Mutating a nanobody against Dps

The target was the non-specific DNA-binding protein Dps from Bacteroidota.

Target sequence: MIMETKEKTFVRLGFNQKDTSELIGQINLLISSYHVHYQKLRNFHWNVTGKDFFDLHEKFEELYDFSKVNIDDLAERVRVFGARPTATLHEYLAASKIAEPEGIPGPDDMVDQILTDFEILLSQMINVLETANDLGDVSTIDLVNSMVKQTEKYYWMFTSWLEEK

Starting nanobody, numbered sequentially like the target: DVQLVESGGGSVQAGGSLRLSCAASGRTLSDLTIAWFRQAPGKEREFVVAIMASTYVTSYADSVKGRFTISVDNAKDTVYLQMNSLKPEDTAVYYCAANLKGSFPEEDFDYWGLGTQVTVSS

Predicted complex (target, then binder):
């Protein structure tokens, strides 16, 4: 006969710790990729040159401001589950699926890299949404859906920028 | 100061399942990044899966995605590897390894177990 042990985790949120570990890991992967993306946007904001300077300088800043808000919201969601968000530069580089830029990219290459980053972020957001849906975690679904819509809008905008004739 | 002891290896027929365990001592599991590596005879050791125990971030080799699942029990300082749909090419000695750096590359793993044999017959 096995004696039952009472759990003292965040069960009162309708979850047990075992059921949420995959979701937490996926959110932390997303946080980590977002940090590399965030720093890339700051790099590009500081270093973009050429005839498109004012447009790109402004838009890269808008994006890293949004990225900062999204990172904070995701990290605090991890804390709501009683878990630890990835929180060091070493952890971000180890876990991120987004690569740091190499060398000094020109403006078209900067935008191409940001579009690739959006594809990676969207893929990770979809994975979070799927796991959150399986758990009935409507709050995570709501949070991440807003990030999906934001990212898709900027994807269209930057794709439009690249389609110059 | 970190010690790792693998268990759960054995022989199964193709399509079967095994569950490996890695018990950590000397430090709490939540301080560690834990990985499984494997080495078949005459081959280089290869990465299988890793988890950062406090954040649950995981990384799987493509060859095992969908078949293997890593999990942690921080209360027991133990990491588990559930291996399903096993194939003869999964035959290897499986090593549990750990680091305190939050890192996935093999060269950053400072602590290694002695390994456990997994044999999958056709």
């Amino acid at each position: 006969m096995i004696m039952e042990t009472k759990e003292k985790t965040f069960v009162r949120l309708g979850f047990n710790q075992k059921d949420t570990s995959e979701l937490i890991g996926q959110i932390n992967l997303l946080i980590s990729s977002y940090h590399v993306h965030y720093q890339k946007l700051r790099n590009f904001h500081w270093n973009v040159t050429g005839k498109d300077f004012f447009d790109l300088h402004e838009k890269f800043e808008e994006l890293y401001d949004f990225s900062k808000v999204n990172i904070d919201d995701l990290a605090e969601r991890v804390r709501v589950f009683g878990a630890r968000p990835t929180a060091t530069l070493h952890e971000y580089l180890a876990a991120s699926k987004i690569a740091e830029p190499e060398g000094i990219p020109g403006p078209d290459d900067m935008v191409d890299q940001i579009l690739t980053d959006f594809e990676i972020l969207l893929s990770q957001m979809i994975n979070v949404l799927e796991t959150a849906n399986d758990l009935g975690d409507v709050s995570t679904i709501d949070l991440v859906n807003s990030m999906v819509k934001q990212t898709e809008k900027y994807y269209w905008m930057f794709t439009s920028w690249l389609e110059e004739k | 100061d970190v010690q790792l002891v693998e268990s759960g290896g054995g022989s199964v027929q193709a399509g079967g399942s095994l569950r490996l365990s890695c018990a950590a001592s000397g430090r709490t599991l939540s301080d560690l990044t834990i990985a499984w590596f494997r080495q078949a005879p005459g081959k280089e050791r290869e990465f299988v899966v890793a988890i950062m125990a406090s954040t649950y971030v995981t990384s799987y080799a493509d060859s095992v995605k969908g078949r293997f699942t890593i999990s942690v029990d921080n209360a027991k300082d133990t990491v588990y590897l559930q291996m399903n749909s096993l194939k003869p090419e999964d035959t290897a000695v499986y090593y549990c390894a750990a680091n305190l750096k939050g890192s996935f590359p093999e060269e950053d793993f400072d602590y290694w177990g002695l390994g456990t044999q997994v044999t999958v017959s056709s």

All structures and binding outcomes described here are computational predictions, and none comes from an assay.

Round 1 applied T55Y + S103K + F104V to the starting nanobody, and predicted binding was much weaker. Originally, Thr55 in the binder's CDR2 made a backbone hydrogen bond to the target's Asn28 and rested against Asn28 and Thr86. In CDR3, Phe104 lay on the target's Ala94, while Ser103 only grazed His90 and Ala94. The variant had no reliable bound structure, so its contacts could not be read. Shrinking the ring at 104 or adding a long, charged chain at 103 may have hurt, but the three effects could not be separated. The starting design remained the current lead.

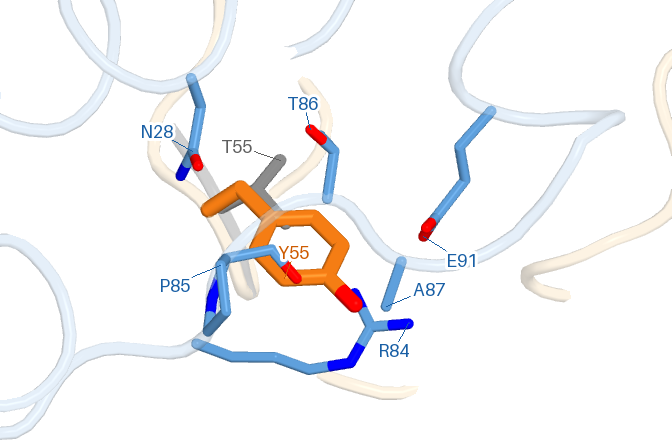
T55Y laid onto the earlier design's pose near target Asn28, Arg84, Thr86 and Glu91, with the old side chain gray, the new one orange and target residues blue. Here and below, any dashes link polar atoms that lie close in one sampled model; some don't hold up in repeat predictions, and the text doesn't count them.

Round 2 tried T55Y + S59D + F104Y, which was computed to be favorable. Tyr55 kept the backbone bond to Asn28 and reached much further than threonine. It packed against the target's Arg84, Pro85 and Thr86 loop and the helical residues Asn28 and Glu91, and it hydrogen-bonded to Arg84 and Glu91. Tyrosine suits such a partly polar surface because it combines a broad ring with a hydroxyl group. Also in CDR2, Ser59 had hardly reached the target's Lys97, whereas the negatively charged Asp59 formed a salt bridge with it. Tyr104 lay on Ala94 as phenylalanine had. The new contacts suggested that positions 55 and 59 supplied the gain, though neither was isolated. All three mutations entered the current lead.

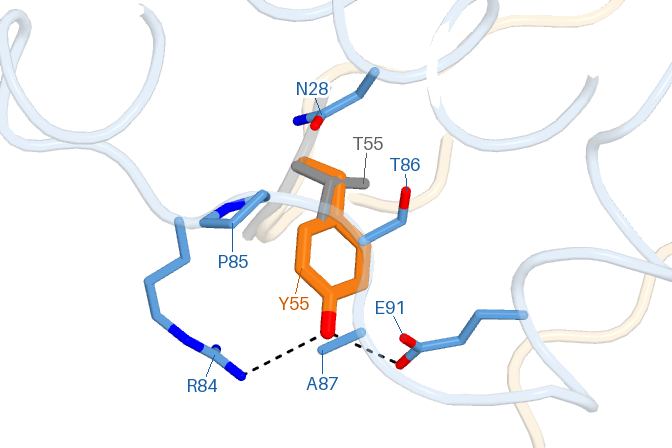
T55Y beside target Asn28, Arg84, Pro85, Thr86 and Glu91.

In round 3, Y55K + V57A + G102S made predicted binding far weaker. In the current lead, Val57 of CDR2 sat against the target's helical Asn28 and Leu29, and Gly102 of CDR3 just brushed His90 and Ala94. No dependable complex emerged for the variant. Lysine gave up the ring at 55 and could have brought positive charge near the target's Arg84, while alanine offered less surface to Leu29. Either might have contributed, and the role of Ser102 was unknown. The mutations were dropped.

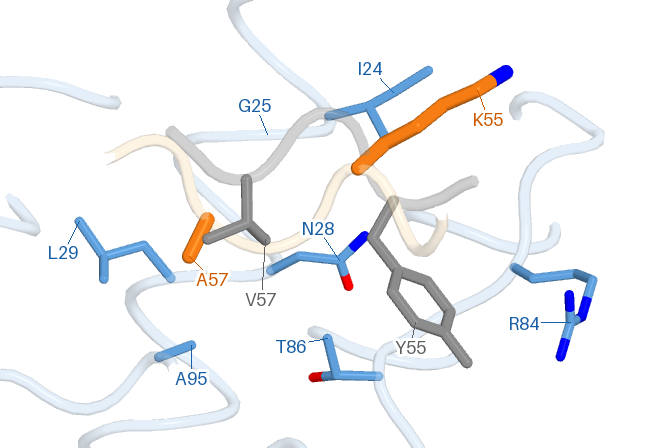
Y55K and V57A laid onto the earlier design's pose near target Asn28, Leu29, Arg84 and Thr86.

Round 4 tested M52F alone, and it was computed to be strongly unfavorable. Met52 in CDR2 had made only glancing contact with the target's Glu91, Ala94 and Ala95, yet with phenylalanine there the nanobody could not be placed with confidence. So little contact did not explain so large a loss. Perhaps a rigid ring could not fit where flexible methionine did, or it disturbed the binder's own loops. Met52 stayed.

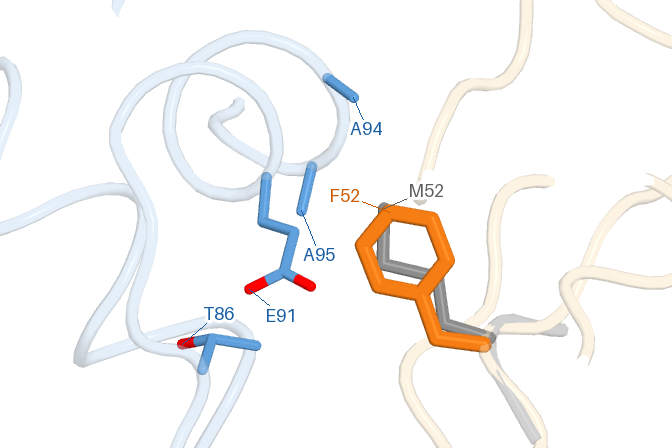
M52F with target Thr86, Glu91, Ala94 and Ala95.

With Y104E in round 5, predicted binding was weaker. The binder's Tyr104 had covered the target's Ala94, but glutamate made no lasting contact with the target. The backbone hydrogen bond from the binder's Lys101 to the target's His90 also disappeared. A carboxylate is a poor partner for alanine's methyl group, and the second loss suggested that the ring helped position the rest of CDR3. The current lead kept Tyr104.

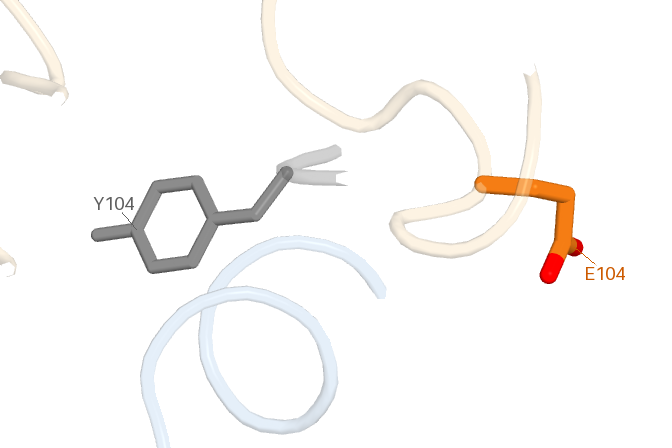
Y104E, with the old binder laid onto the new pose and no target residue close enough to be drawn.

Round 6 introduced Y55S, which was computed to be unfavorable. Serine preserved the backbone bond and packing with the target's Asn28, but lost the contacts with Arg84, Pro85, Thr86 and Glu91. Elsewhere in the binder, Met52 settled against Glu91 and Lys101 lost its bond to His90. As a single mutation, this supported a direct role for the tyrosine side chain: a hydroxyl on a short stalk apparently could not replace one carried on a ring. Tyr55 was retained.

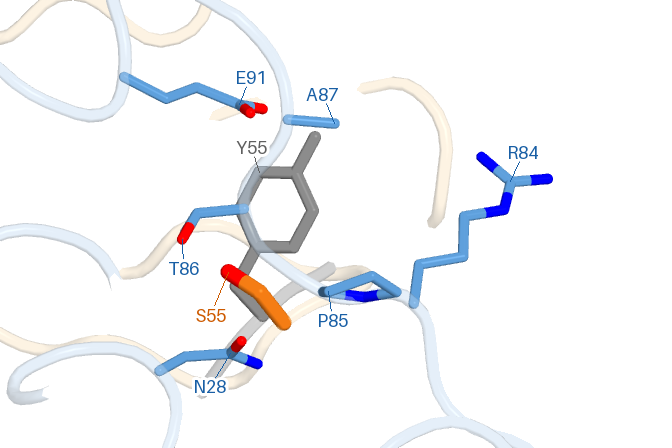
Y55S near target Asn28, Arg84, Pro85, Thr86 and Glu91.

Round 7 tested G102A, and predicted binding was stronger. Where the binder's glycine had only skimmed the target helix, Ala102 made a backbone hydrogen bond to His90. A methyl group cannot form that bond itself, so the benefit was probably indirect. Alanine allows fewer backbone conformations than glycine and may have held CDR3 in a shape suited to the bond. Ala102 joined the current lead, in which Tyr55 still hydrogen-bonded to Glu91 but no longer to Arg84.

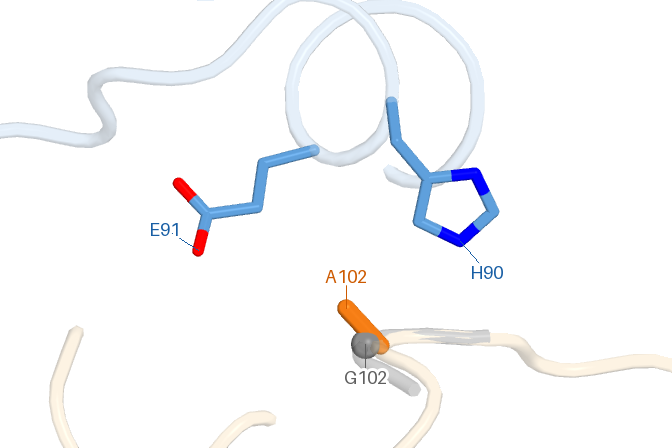
G102A beside target His90 and Glu91.

Round 8 combined Y55W + Y56D + V57I, and the set was computed to be highly unfavorable. These adjacent CDR2 residues had formed a continuous patch, with Tyr56 lying on the target's helical Ser21 and Ile24 between the contacts of Tyr55 and Val57. The variant gave no trustworthy binding geometry. Aspartate would be a poor match for the hydrophobic Ile24, and tryptophan is bulkier than tyrosine and lacks its hydroxyl. No single mutation could be blamed, and none was kept.

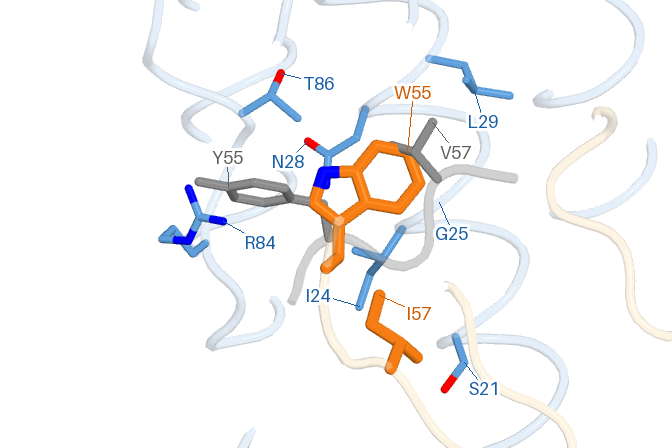
Y55W and V57I with target Ile24, Asn28, Leu29, Arg84 and Thr86.

In round 9, Y55D + Y56D + V57Q left predicted binding much weaker. Again, no bound arrangement could be assigned. Two rings and a valine had become charged or polar side chains, which probably removed much of the packing on the target's Ile24, Leu29 and Pro85. Asp55 might have been attracted to the target's Arg84, but Glu91 nearby carried the same charge as the aspartate. The current lead was unchanged.

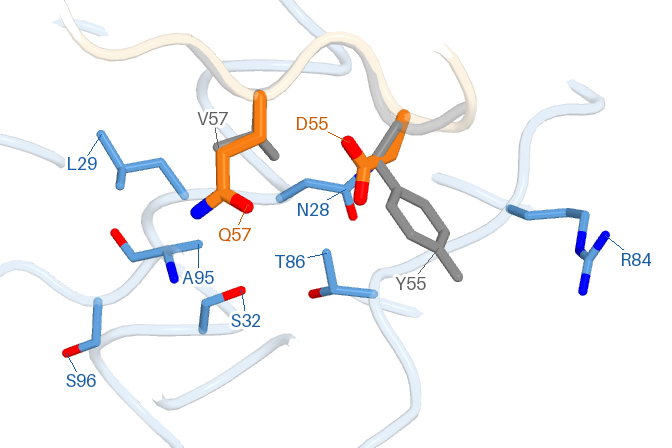
Y55D and V57Q laid onto the earlier design's pose near target Asn28, Leu29, Arg84 and Thr86.

Round 10 examined Y55I, which was computed to be unfavorable. Isoleucine kept the backbone bond to the target's Asn28 and packed against Asn28 and Thr86, much as the original threonine had. It did not reach Arg84, Pro85 or Glu91. Taken with the serine result, this suggested that neither a hydroxyl nor hydrophobic bulk was enough alone, and that tyrosine's length and shape mattered. Isoleucine was discarded.

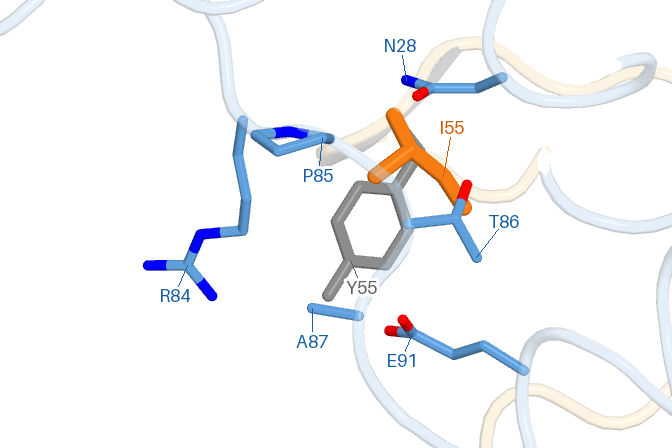
Y55I near target Asn28, Arg84, Pro85, Thr86 and Glu91.

For Y55R + A102S + Y104V in round 11, predicted binding was far weaker. The mutations removed the ring spanning the target's Thr86 and Glu91, changed the residue bonded to His90, and shrank Tyr104, which in this lead only grazed Ala94 and Ala95. The resulting complex was too uncertain to inspect. Arginine at 55 could in principle pair with Glu91, but it also risked repulsion from the target's Arg84. The cause remained unresolved, and the set was dropped.

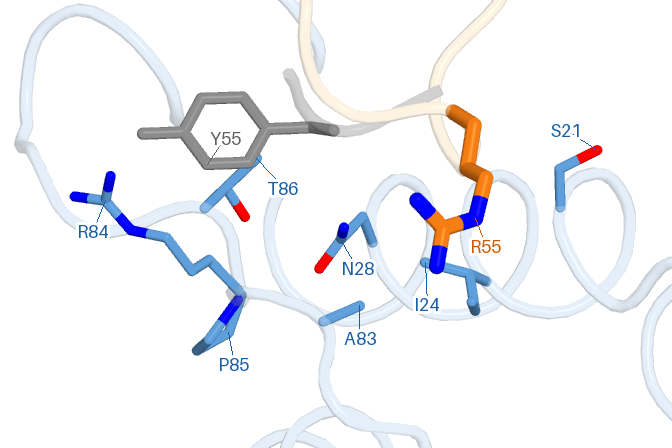
Y55R laid onto the earlier design's pose near target Asn28, Arg84, Pro85 and Thr86.

Round 12 tried Y55T + D59S + A102K, a combination computed to be strongly unfavorable. Two mutations restored starting residues, giving up the tyrosine's broad contact and the charge that paired with the target's Lys97. The third put lysine at the position bonded to His90. No convincing pose was found. The starting design had held a pose with Thr55 and Ser59, so lysine may have added to the damage in this setting, although it was not tested alone. The current lead stood.

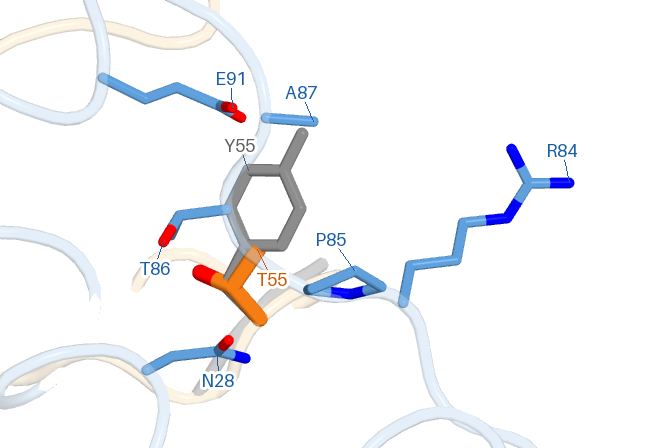
Y55T with target Asn28, Arg84, Pro85, Thr86 and Glu91.

Round 13 brought Y55E + A102Y + Y104M, and predicted binding was again much weaker, with no credible placement on the target. Glutamate at 55 replaced a hydrogen-bond donor to the target's Glu91 with a like charge. Tyrosine at 102 may have crowded the helix at His90, and methionine removed the ring near Ala94. These were possible explanations only, and none of the mutations was carried forward.

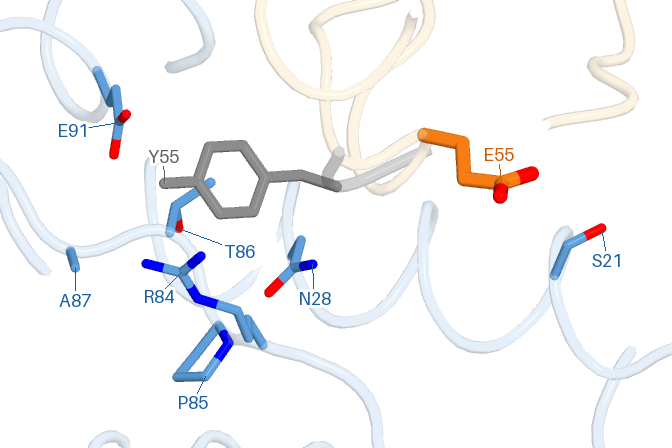
Y55E laid onto the earlier design's pose near target Asn28, Arg84, Thr86 and Glu91.

In round 14, Y55A + V57I + D59N was computed to be unfavorable. Ala55 kept only the backbone bond and packing with the target's Asn28. Neutral Asn59 lost the salt bridge and scarcely touched Lys97, while the binder's Ala102 traded its bond to His90 for packing on Glu91. Ile57 did cover more than valine, adding the target's Gly25 and Ala95 to Asn28 and Leu29. Any benefit from that seemed to be outweighed by the losses, so the current lead was retained.

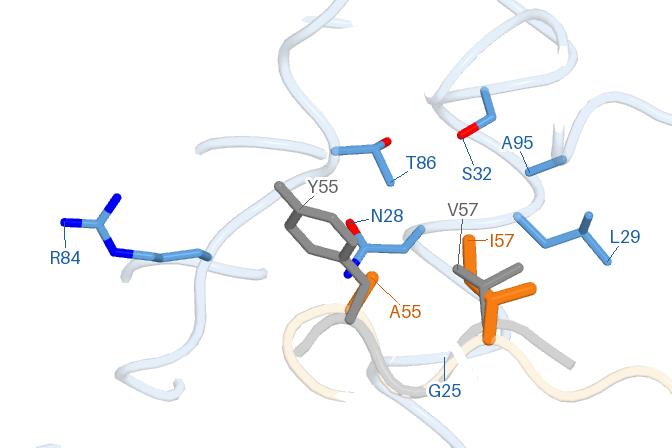
Y55A and V57I near target Gly25, Asn28, Leu29, Thr86 and Ala95.

Round 15 tested S54D + A102R + P105E, and predicted binding was stronger. Ser54 in CDR2 had hydrogen-bonded to the target's Arg84 in the starting design but by now had no stable contact. Asp54 formed a salt bridge with that arginine. Arg102 kept the backbone bond to His90, laid its long side chain against His90 and Glu91, and made a salt bridge with Glu91. It also came close to the like-charged Arg84, a repulsion that Asp54 may have softened. Position 105 in CDR3 made no persistent target contact as either proline or glutamate. The binder's Met52 lost packing on Ala94, and Tyr55 lost packing on Asn28. The two salt bridges were the likeliest source of the gain, though no mutation was isolated. All three entered the current lead.

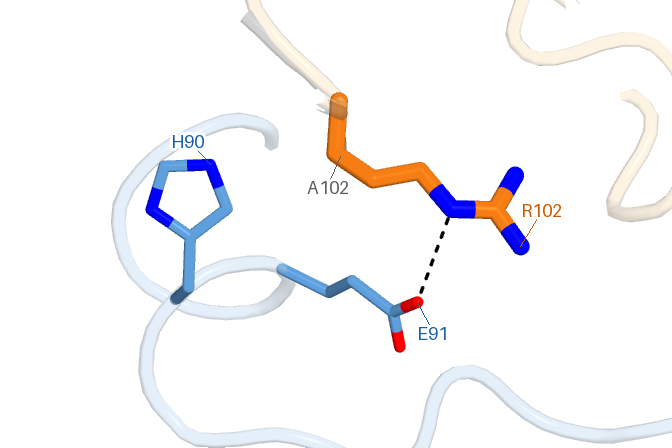
A102R beside target His90 and Glu91.

Round 16 applied Y55W + Y56I + Y104F, which was computed to be highly unfavorable. The three tyrosines had rested on the target's Arg84 loop and Glu91, on Ser21 and Ile24, and on Ala94, respectively. Their replacements were all hydrophobic, yet no reliable complex was obtained. Phe104 had been tolerated in the starting design, which pointed tentatively to the CDR2 mutations. The current lead kept its tyrosines.

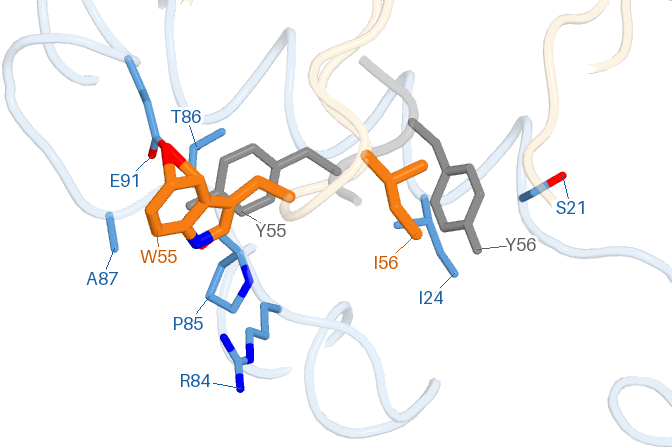
Y55W and Y56I with target Ser21, Ile24, Arg84, Thr86 and Glu91.

The best design overall was the lead from round 15, which differed from the start by S54D + T55Y + S59D + G102R + F104Y + P105E. Its predicted binding was far stronger than that of the starting nanobody, and its interface was modelled with confidence.

Final sequence: DVQLVESGGGSVQAGGSLRLSCAASGRTLSDLTIAWFRQAPGKEREFVVAIMADYYVTDYADSVKGRFTISVDNAKDTVYLQMNSLKPEDTAVYYCAANLKRSYEEEDFDYWGLGTQVTVSS

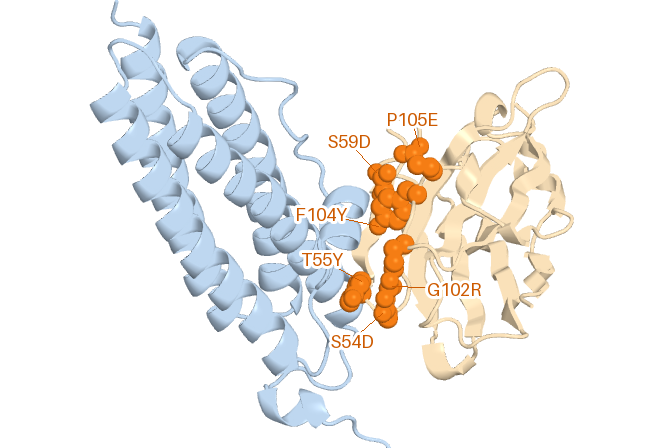
The whole final complex, with the target pale blue, the binder pale orange and side chains that differ from the start as orange spheres.

Against this target, the predictions favored an interface built around tyrosine at binder position 55, with its backbone bonded to Asn28, its ring against Arg84, Pro85, Thr86 and Glu91, and a hydrogen bond to Glu91. Every replacement fared worse, although only serine and isoleucine were tried alone. Beside it, the best design kept an aromatic residue at 56 for the target's Ser21 and Ile24 and a branched hydrophobic one at 57 for Asn28 and Leu29.

Around that patch, the predictions favored complementary charges, introduced in combinations: aspartate at 54 for the target's Arg84, aspartate at 59 for Lys97, and arginine at 102 for Glu91. In CDR3, they favored backbone bonds from positions 101 and 102 to His90 and an aromatic ring at 104 over Ala94, while the value of Glu105 remained unknown. The changes to avoid, by these predictions, were phenylalanine at 52, glutamate at 104, loss of the tyrosine at 55, and rewriting several of positions 55 to 57 at once.